Fitting a Minibinder to a B12-Binding Domain

The surface our binder covers is mostly helical, with a short loop at one edge and a mix of nonpolar, polar and charged side chains. It belongs to a B12-binding domain-containing protein from a Gemmatimonadota bacterium, and the binder is a helical chain of 63 residues. Every structure here is computed and every outcome is predicted from a modelled interface, so nothing is measured.

The target sequence is: MPIQPVGGHVAPDTERVTLALDHIKQMRTDALEQLLMRSAVEMRPHELVESLMVPLLQEVGRGWQAGRLPPSTEHIASVAIRRFLEWMSSTNQKDQAAPLALTGTPAGQQHEFGALLAGVVAAYEGWRVRFLGPDLPALEIARAAQTMNARMVALSAVHPRLDAKGVHEVLELRRLLTTNVKIVIGGAGAEPHRDRWQEAGILSPSTFSGFRDSLQIPENKS

The starting binder is: SREERLSRELTRAAALVQVQVDRGVNPRRKARLLRRLLRASRSPDDRAFARRALRAAWERFGV

Predicted complex (target, then binder):
Amino acid sequence: MPIQPVGGHVAPDTERVTLALDHIKQMRTDALEQLLMRSAVEMRPHELVESLMVPLLQEVGRGWQAGRLPPSTEHIASVAIRRFLEWMSSTNQKDQAAPLALTGTPAGQQHEFGALLAGVVAAYEGWRVRFLGPDLPALEIARAAQTMNARMVALSAVHPRLDAKGVHEVLELRRLLTTNVKIVIGGAGAEPHRDRWQEAGILSPSTFSGFRDSLQIPENKS
Amino acid sequence: SREERLSRELTRAAALVQVQVDRGVNPRRKARLLRRLLRASRSPDDRAFARRALRAAWERFGV
Repeated sequence: MPIQPVGGHVAPDTERVTLALDHIKQMRTDALEQLLMRSAVEMRPHELVESLMVPLLQEVGRGWQAGRLPPSTEHIASVAIRRFLEWMSSTNQKDQAAPLALTGTPAGQQHEFGALLAGVVAAYEGWRVRFLGPDLPALEIARAAQTMNARMVALSAVHPRLDAKGVHEVLELRRLLTTNVKIVIGGAGAEPHRDRWQEAGILSPSTFSGFRDSLQIPENKS
Repeated sequence: SREERLSRELTRAAALVQVQVDRGVNPRRKARLLRRLLRASRSPDDRAFARRALRAAWERFGV
């Protein structure tokens, strides 16, 4: 889900974020991983996501864009954070009764951490999660969802803003999948097109609370 | 060092226990491992940390 909309709910854990950034700047990947693992025990799931991971990723992104983080430092941090987020989302993959959510980014969208973070949120809500990777054509996403019998596709489009082709790719994905497969899109690059998503039956929550609502599975009977 | 490796192994086991508890998965096997690591640890901080995860496992699953 989008990193940007969550800033209004929970204050950052400034101490943990500062310590994580220090480990990143000093290229201490074992210490960074240790800090993230310990935080998974010490923080409630929503706090881990909203107070640590989101602000950390925002600061890494800002530092890289501003040139304050060398490319090698940013790369090492990205690898460690990706491994942690994938581990968090994959820990209970043995529950075959849980519904499957696929995460990824649409064609033209290279920034993967929003999708990885959506996967962690979905895992905490009881879903099985598979991250498909970034920059995927609608046909490939649809093929994966159909083959794997996914109940949700959650896409992240953080930057750049989706152009007309990108919007059409997401609309095509809706057309290719039956309506019992939820499609959720978030991120600053998707936000300008909210009316298009709504008209097409694509969910576009602007908060993690809204994304969690989309993860609730209605009872099949009653 | 041996102590650093134990600390990392204990931290990973505690995180696994907590994540399983948070997702409603019974962490019995991982809690057993964590108890062994806790008994081997001489670090008061690591021991308190491990007990936090074990308390969560006990409260939700009785394990």

The binder's first helix runs across the target from Gln34 to Tyr124, while its third helix lies against the target's Arg38, Val41 and Glu42. Every substitution is in the binder, and each step builds on the best design so far.

We begin with arginine 12 to isoleucine. The arginine only grazes the target's Met37 and Trp87. How does the variant compare with the starting design? It is predicted to bind far more weakly, so Arg12 stays. The model cannot place the variant reliably. Isoleucine might seem to suit those nonpolar neighbors, but it is shorter, uncharged and branched near the backbone, and any of these differences could matter.

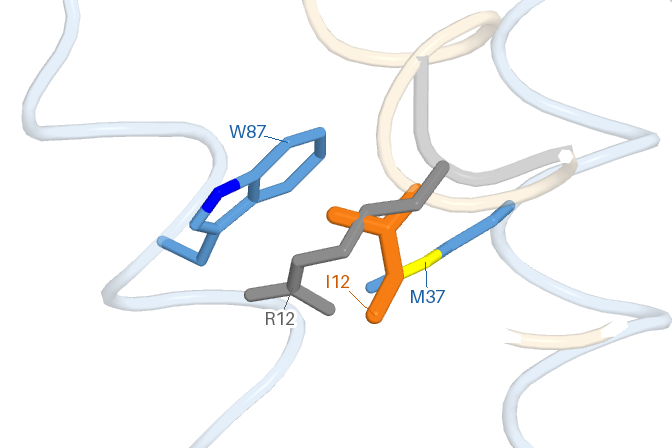
Arginine 12 to isoleucine beside the target's Met37 and Trp87, with the old side chain gray, the new one orange and target residues blue. Each close-up shows one of several predicted models, with close polar atoms joined by dashes; some don't hold up in repeat predictions, and the text doesn't count them.

Take glutamine 20 to alanine, where the glutamine brushes the target's Asn92. Should we prioritize it? Yes, predicted binding rises sharply, and we carry Ala20 forward. The alanine sits against Asn92, which gains hydrogen bonds from the binder's Lys30 and the backbone of its Leu16. The binder's Arg12 also settles against the target's Met37. A smaller side chain probably lets the target's loop come closer.

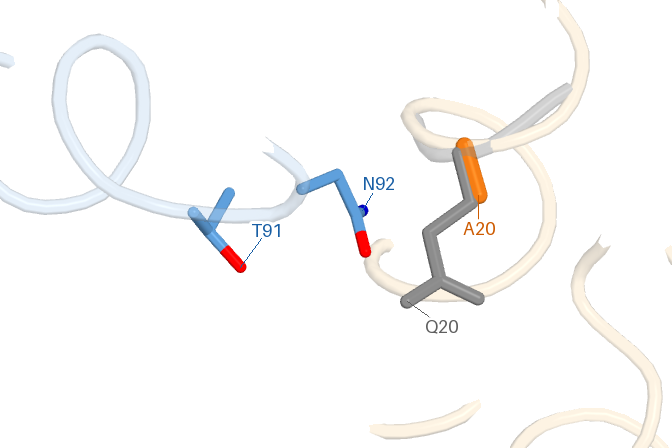
Glutamine 20 to alanine, with the target's Thr91 and Asn92.

Now try alanine 20 to serine, at that same contact with Asn92. Is this bad news for binding? No, the prediction is about the same, and we keep alanine. Serine hydrogen bonds to Asn92, while the binder's Arg12 loses its hold on Met37. Small size seems to matter more here than polarity.

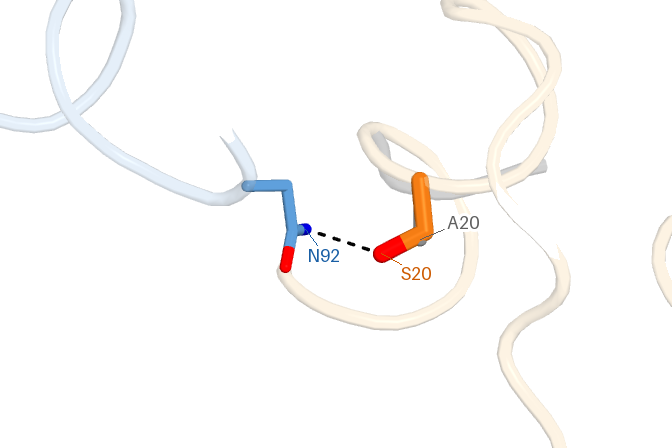
Alanine 20 to serine, with the target's Asn92.

Valine 25 to methionine changes a binder loop residue that also rests on the target's Asn92. How does this variant bind? Much more weakly than the best design so far, by prediction, and it has no dependable placement. The longer side chain may crowd the place where the two loops meet.

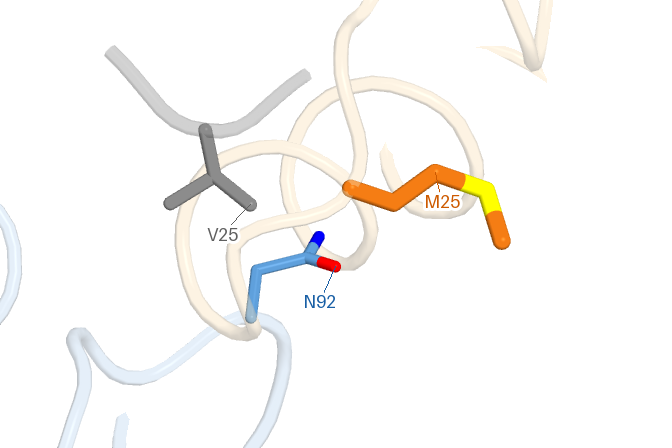
Valine 25 to methionine near the target's Asn92, with the variant laid onto the earlier design's pose.

Consider glutamine 18 to methionine. The glutamine lies against the target's Val41. Is this one worth making? No, predicted binding drops steeply, and the model is unsure where the binder sits. Methionine looks like a natural partner for valine, so the known contact does not explain the loss.

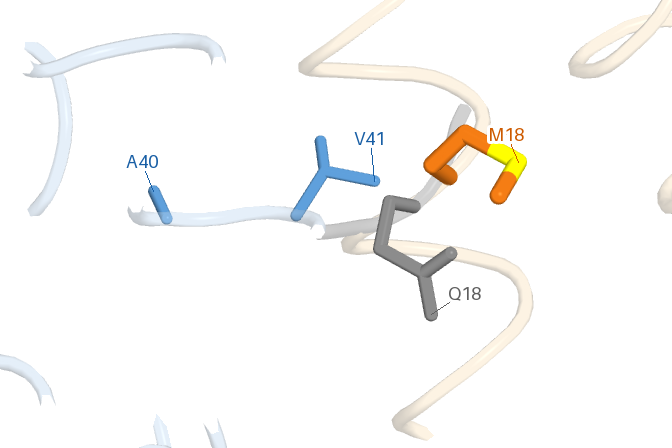
Glutamine 18 to methionine, with the target's Ala40 and Val41.

Next comes arginine 23 to phenylalanine. The arginine hydrogen bonds to the target's backbone at Met88 and Thr91 and leans on Ala123 and Tyr124. Does binding suffer? No, it is predicted to improve, and Phe23 joins the best design so far. The ring nestles among the target's Met88, Thr91, Asn92, Val120, Ala123 and Tyr124, with a backbone hydrogen bond to Lys94. Elsewhere the binder's Arg8 gains contact with Gln34, while its Ser7 and Thr11 lose hydrogen bonds to Gln34 and its Leu16 loses the one to Asn92. Filling a largely nonpolar pocket apparently outweighs those losses.

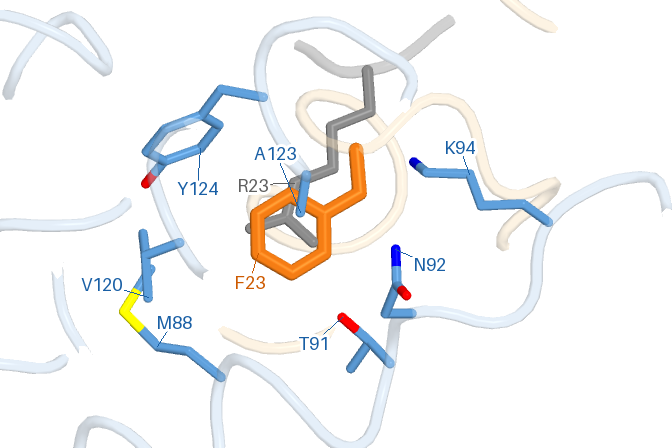
Arginine 23 to phenylalanine among the target's Met88, Thr91, Asn92, Lys94, Val120, Ala123 and Tyr124.

Arginine 12 to glutamate reverses the charge of a side chain now resting on the target's Met37. How does the variant compare? Its predicted binding is far weaker, with no trustworthy pose. Since uncharged isoleucine also fares poorly, the cause may be the loss of arginine more than the arrival of a negative charge.

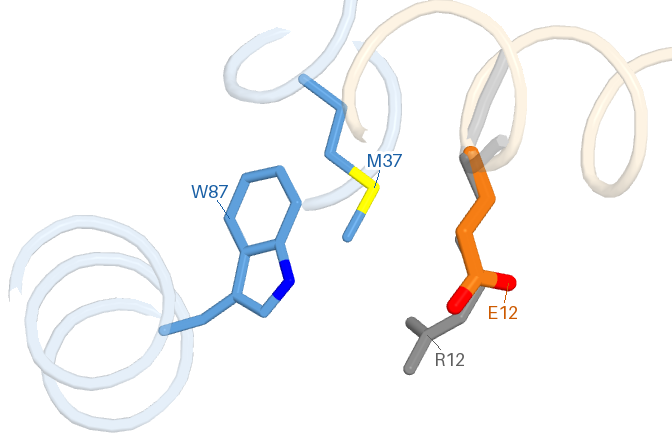
Arginine 12 to glutamate, with the target's Met37 and Trp87.

With threonine 11 to tyrosine, we change a residue that sits among the target's Gln34, Met37 and Arg38. Should it go on our list? No, computed binding falls a long way, and the model finds no convincing arrangement. There is probably too little room between the helices for a large ring.

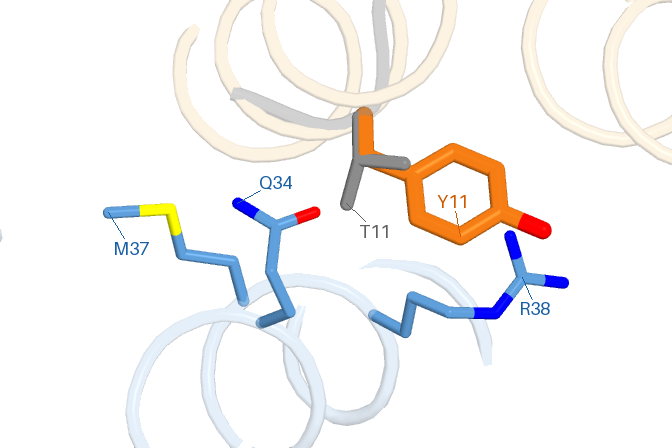
Threonine 11 to tyrosine by the target's Gln34, Met37 and Arg38, with the variant laid onto the earlier design's pose.

Aspartate 22 to glycine removes a side chain that touches the target's Pro45 and Tyr124. Is that bad news? Yes, predicted binding suffers badly, and the pose becomes uncertain. Glycine offers nothing to replace those contacts and may also loosen the end of the helix.

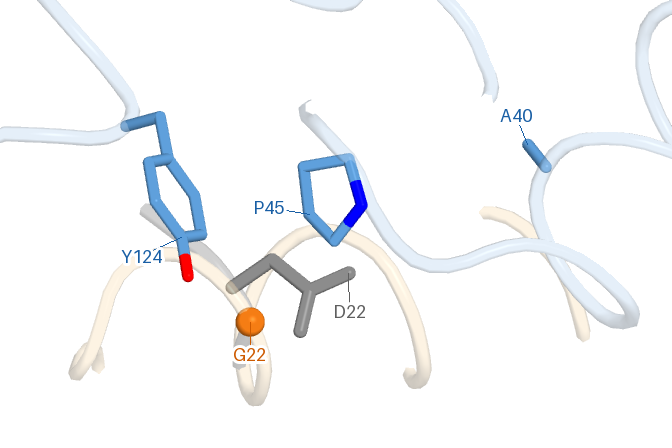
Aspartate 22 to glycine, with the target's Ala40, Pro45 and Tyr124.

Phenylalanine 23 to tryptophan enlarges the ring in the pocket bounded by the target's Met88, Val120, Ala123 and Tyr124. How does it measure up to the best design so far? It is expected to bind much more weakly. Tryptophan keeps most of the old partners and the backbone bond to Lys94, and it reaches Ser89, but it loses Thr91 and Val120. The larger ring likely cannot seat itself as deeply.

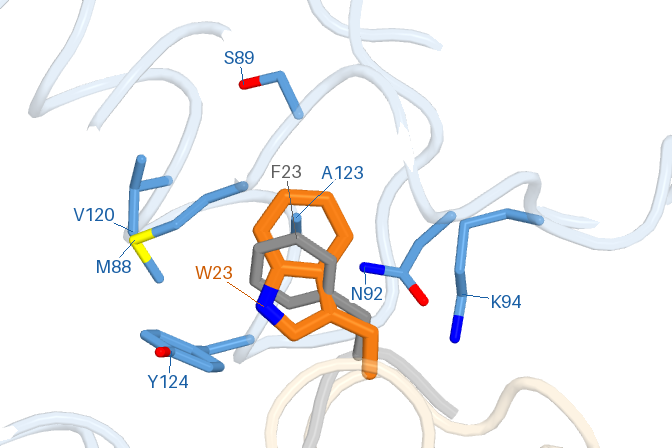
Phenylalanine 23 to tryptophan among the target's Met88, Ser89, Asn92, Lys94, Val120, Ala123 and Tyr124.

Aspartate 22 to methionine returns us to the contact with the target's Pro45 and Tyr124. Does it deserve priority? No, predicted binding is far lower, and no reliable complex emerges. With both glycine and methionine faring poorly, this position may need aspartate's compact shape or its charge.

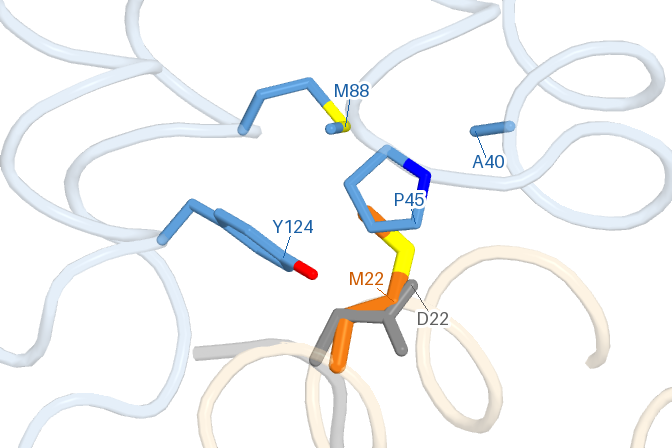
Aspartate 22 to methionine, with the target's Ala40, Pro45, Met88 and Tyr124.

Turn to arginine 8 to histidine. The arginine forms a salt bridge with the target's Asp30 and lies along Gln34. Does the substitution hurt? Yes, heavily, according to the prediction, and the binder's placement is left in doubt. Histidine is shorter and mostly uncharged, so it probably cannot keep either interaction.

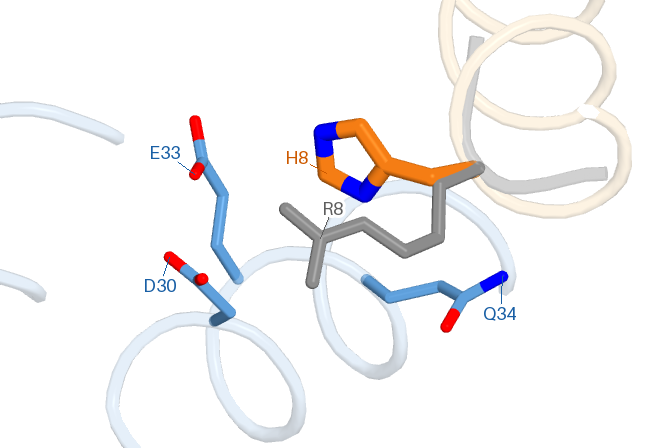
Arginine 8 to histidine, with the target's Asp30, Glu33 and Gln34.

Arginine 12 to glutamine puts a neutral, polar side chain where arginine meets the target's Met37. What becomes of binding? It is predicted to be far weaker, again without a secure pose. Nonpolar, acidic and neutral polar replacements all lose, which suggests that arginine's reach or positive charge matters more than its modest contact implies.

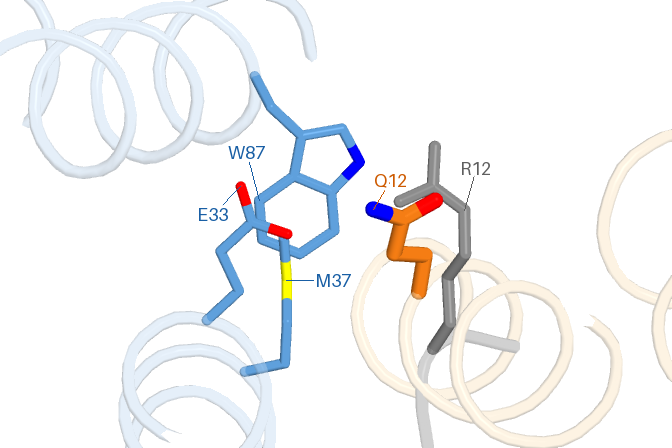
Arginine 12 to glutamine, with the target's Glu33, Met37 and Trp87.

On the third helix we try arginine 52 to alanine. This arginine lies over the target's Val41 and Glu42 and hydrogen bonds to their backbone. Should we pursue it? No, modelled binding falls sharply, and the model cannot settle on a placement. Alanine can neither reach that backbone nor bond to it with its side chain, so an anchor is probably lost.

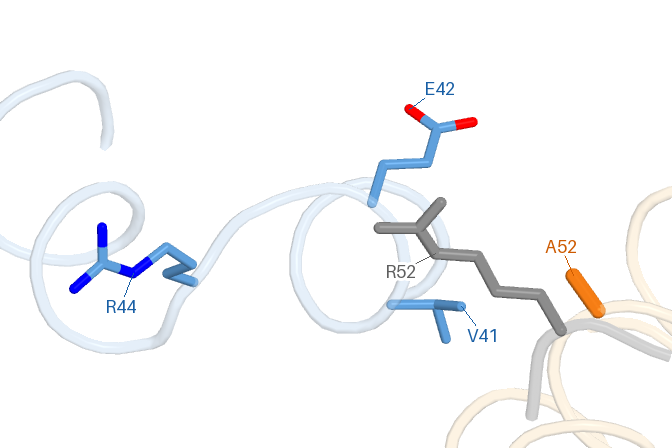
Arginine 52 to alanine, with the target's Val41, Glu42 and Arg44.

Serine 7 to alanine alters a residue that only skims the target's Gln34. Is there any harm in it? Yes, predicted binding is much worse. Alanine skims Gln34 too, and the binder's Phe23 gains contact with Pro45, but its Asp22 loses Tyr124 and its Arg52 loses the hydrogen bonds to Val41 and Glu42. The binder may shift as a whole, though the local contact does not tell us why.

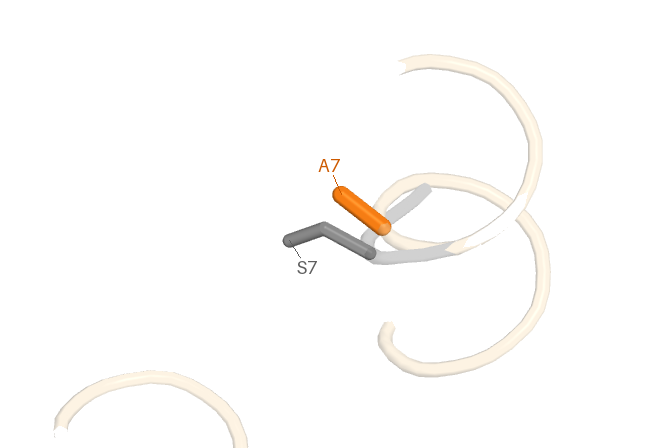
Serine 7 to alanine, with no target residue close enough to be drawn.

Leucine 16 to alanine shortens a side chain that presses on the target's Trp87. How does it compare with the best design so far? It is predicted to bind more tightly, and we keep Ala16. Alanine makes only faint contact with Trp87, but the binder's Val25 regains Asn92 and its Lys30 meets Thr91. As at position 20, less bulk may let the binder settle closer to the target's loop.

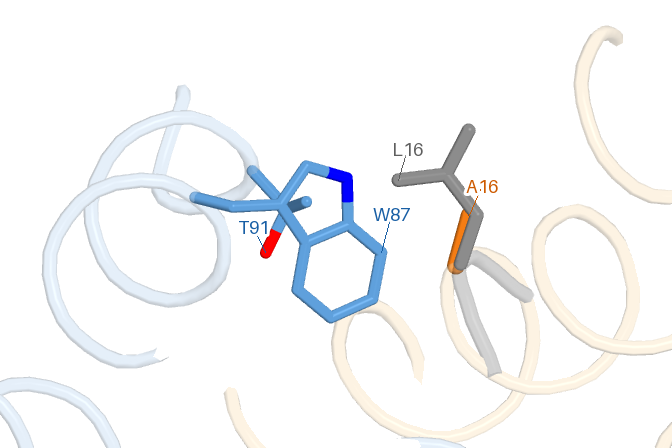
Leucine 16 to alanine, with the target's Trp87 and Thr91.

Phenylalanine 23 to tyrosine adds a hydroxyl to the ring that touches the target's Met88, Asn92, Val120, Ala123 and Tyr124. Is it one to prioritize? No, predicted binding falls, so phenylalanine stays. Tyrosine hydrogen bonds to the backbone of Met88 but gives up Val120 and the backbone bond to Lys94. Contacts elsewhere shift both ways: the binder's Asp45 gains a salt bridge to Arg38, for instance, while its Arg8 and Arg12 lose Gln34 and Met37. Arginine, tryptophan and tyrosine all miss Val120, which hints that reaching it is part of phenylalanine's advantage.

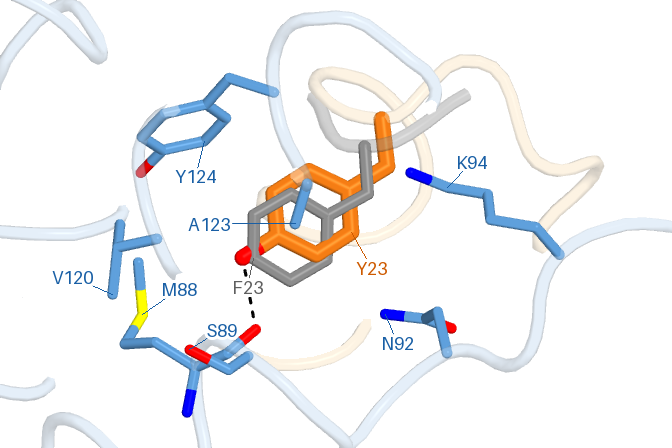
Phenylalanine 23 to tyrosine among the target's Met88, Ser89, Asn92, Lys94, Val120, Ala123 and Tyr124.

The best design overall combines glutamine 20 to alanine, arginine 23 to phenylalanine and leucine 16 to alanine. It is predicted to bind far better than the start, and its interface is modelled with confidence.

Its sequence is: SREERLSRELTRAAAAVQVAVDFGVNPRRKARLLRRLLRASRSPDDRAFARRALRAAWERFGV

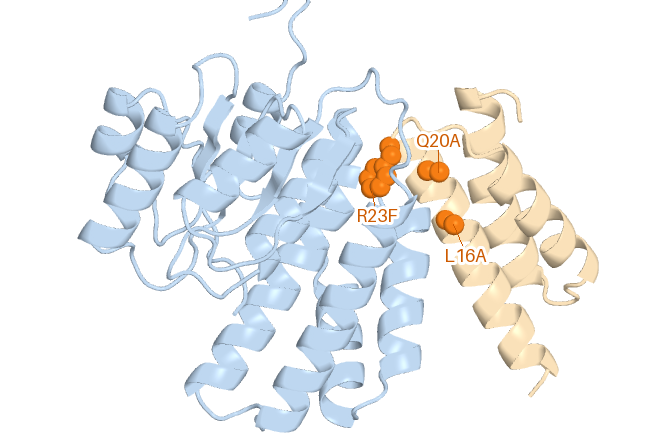
The final complex, with the target pale blue, the binder pale orange and the side chains that differ from the start as orange spheres.

So what does this target want from a binder? The predictions favor phenylalanine at binder position 23, in the pocket formed by the target's Met88, Val120, Ala123 and Tyr124. They favor small side chains near the target's Trp87 and Asn92: alanine at 16, and alanine or serine at 20. The binder's Ala15, Val19 and Phe49 supply nonpolar contact across the target's Met37, Trp87, Met88 and Val41, though no step tests them.

The predictions also favor keeping the binder's long arginines at 8, 12 and 52, against the target's Gln34, Met37 and the backbone of Val41 and Glu42, along with the binder's Ser7, Thr11, Gln18, Asp22 and Val25. They argue against a larger or more polar ring at 23, added bulk at 11 or 25, and assuming that a polar residue is dispensable because its contact is light or its neighbor is nonpolar.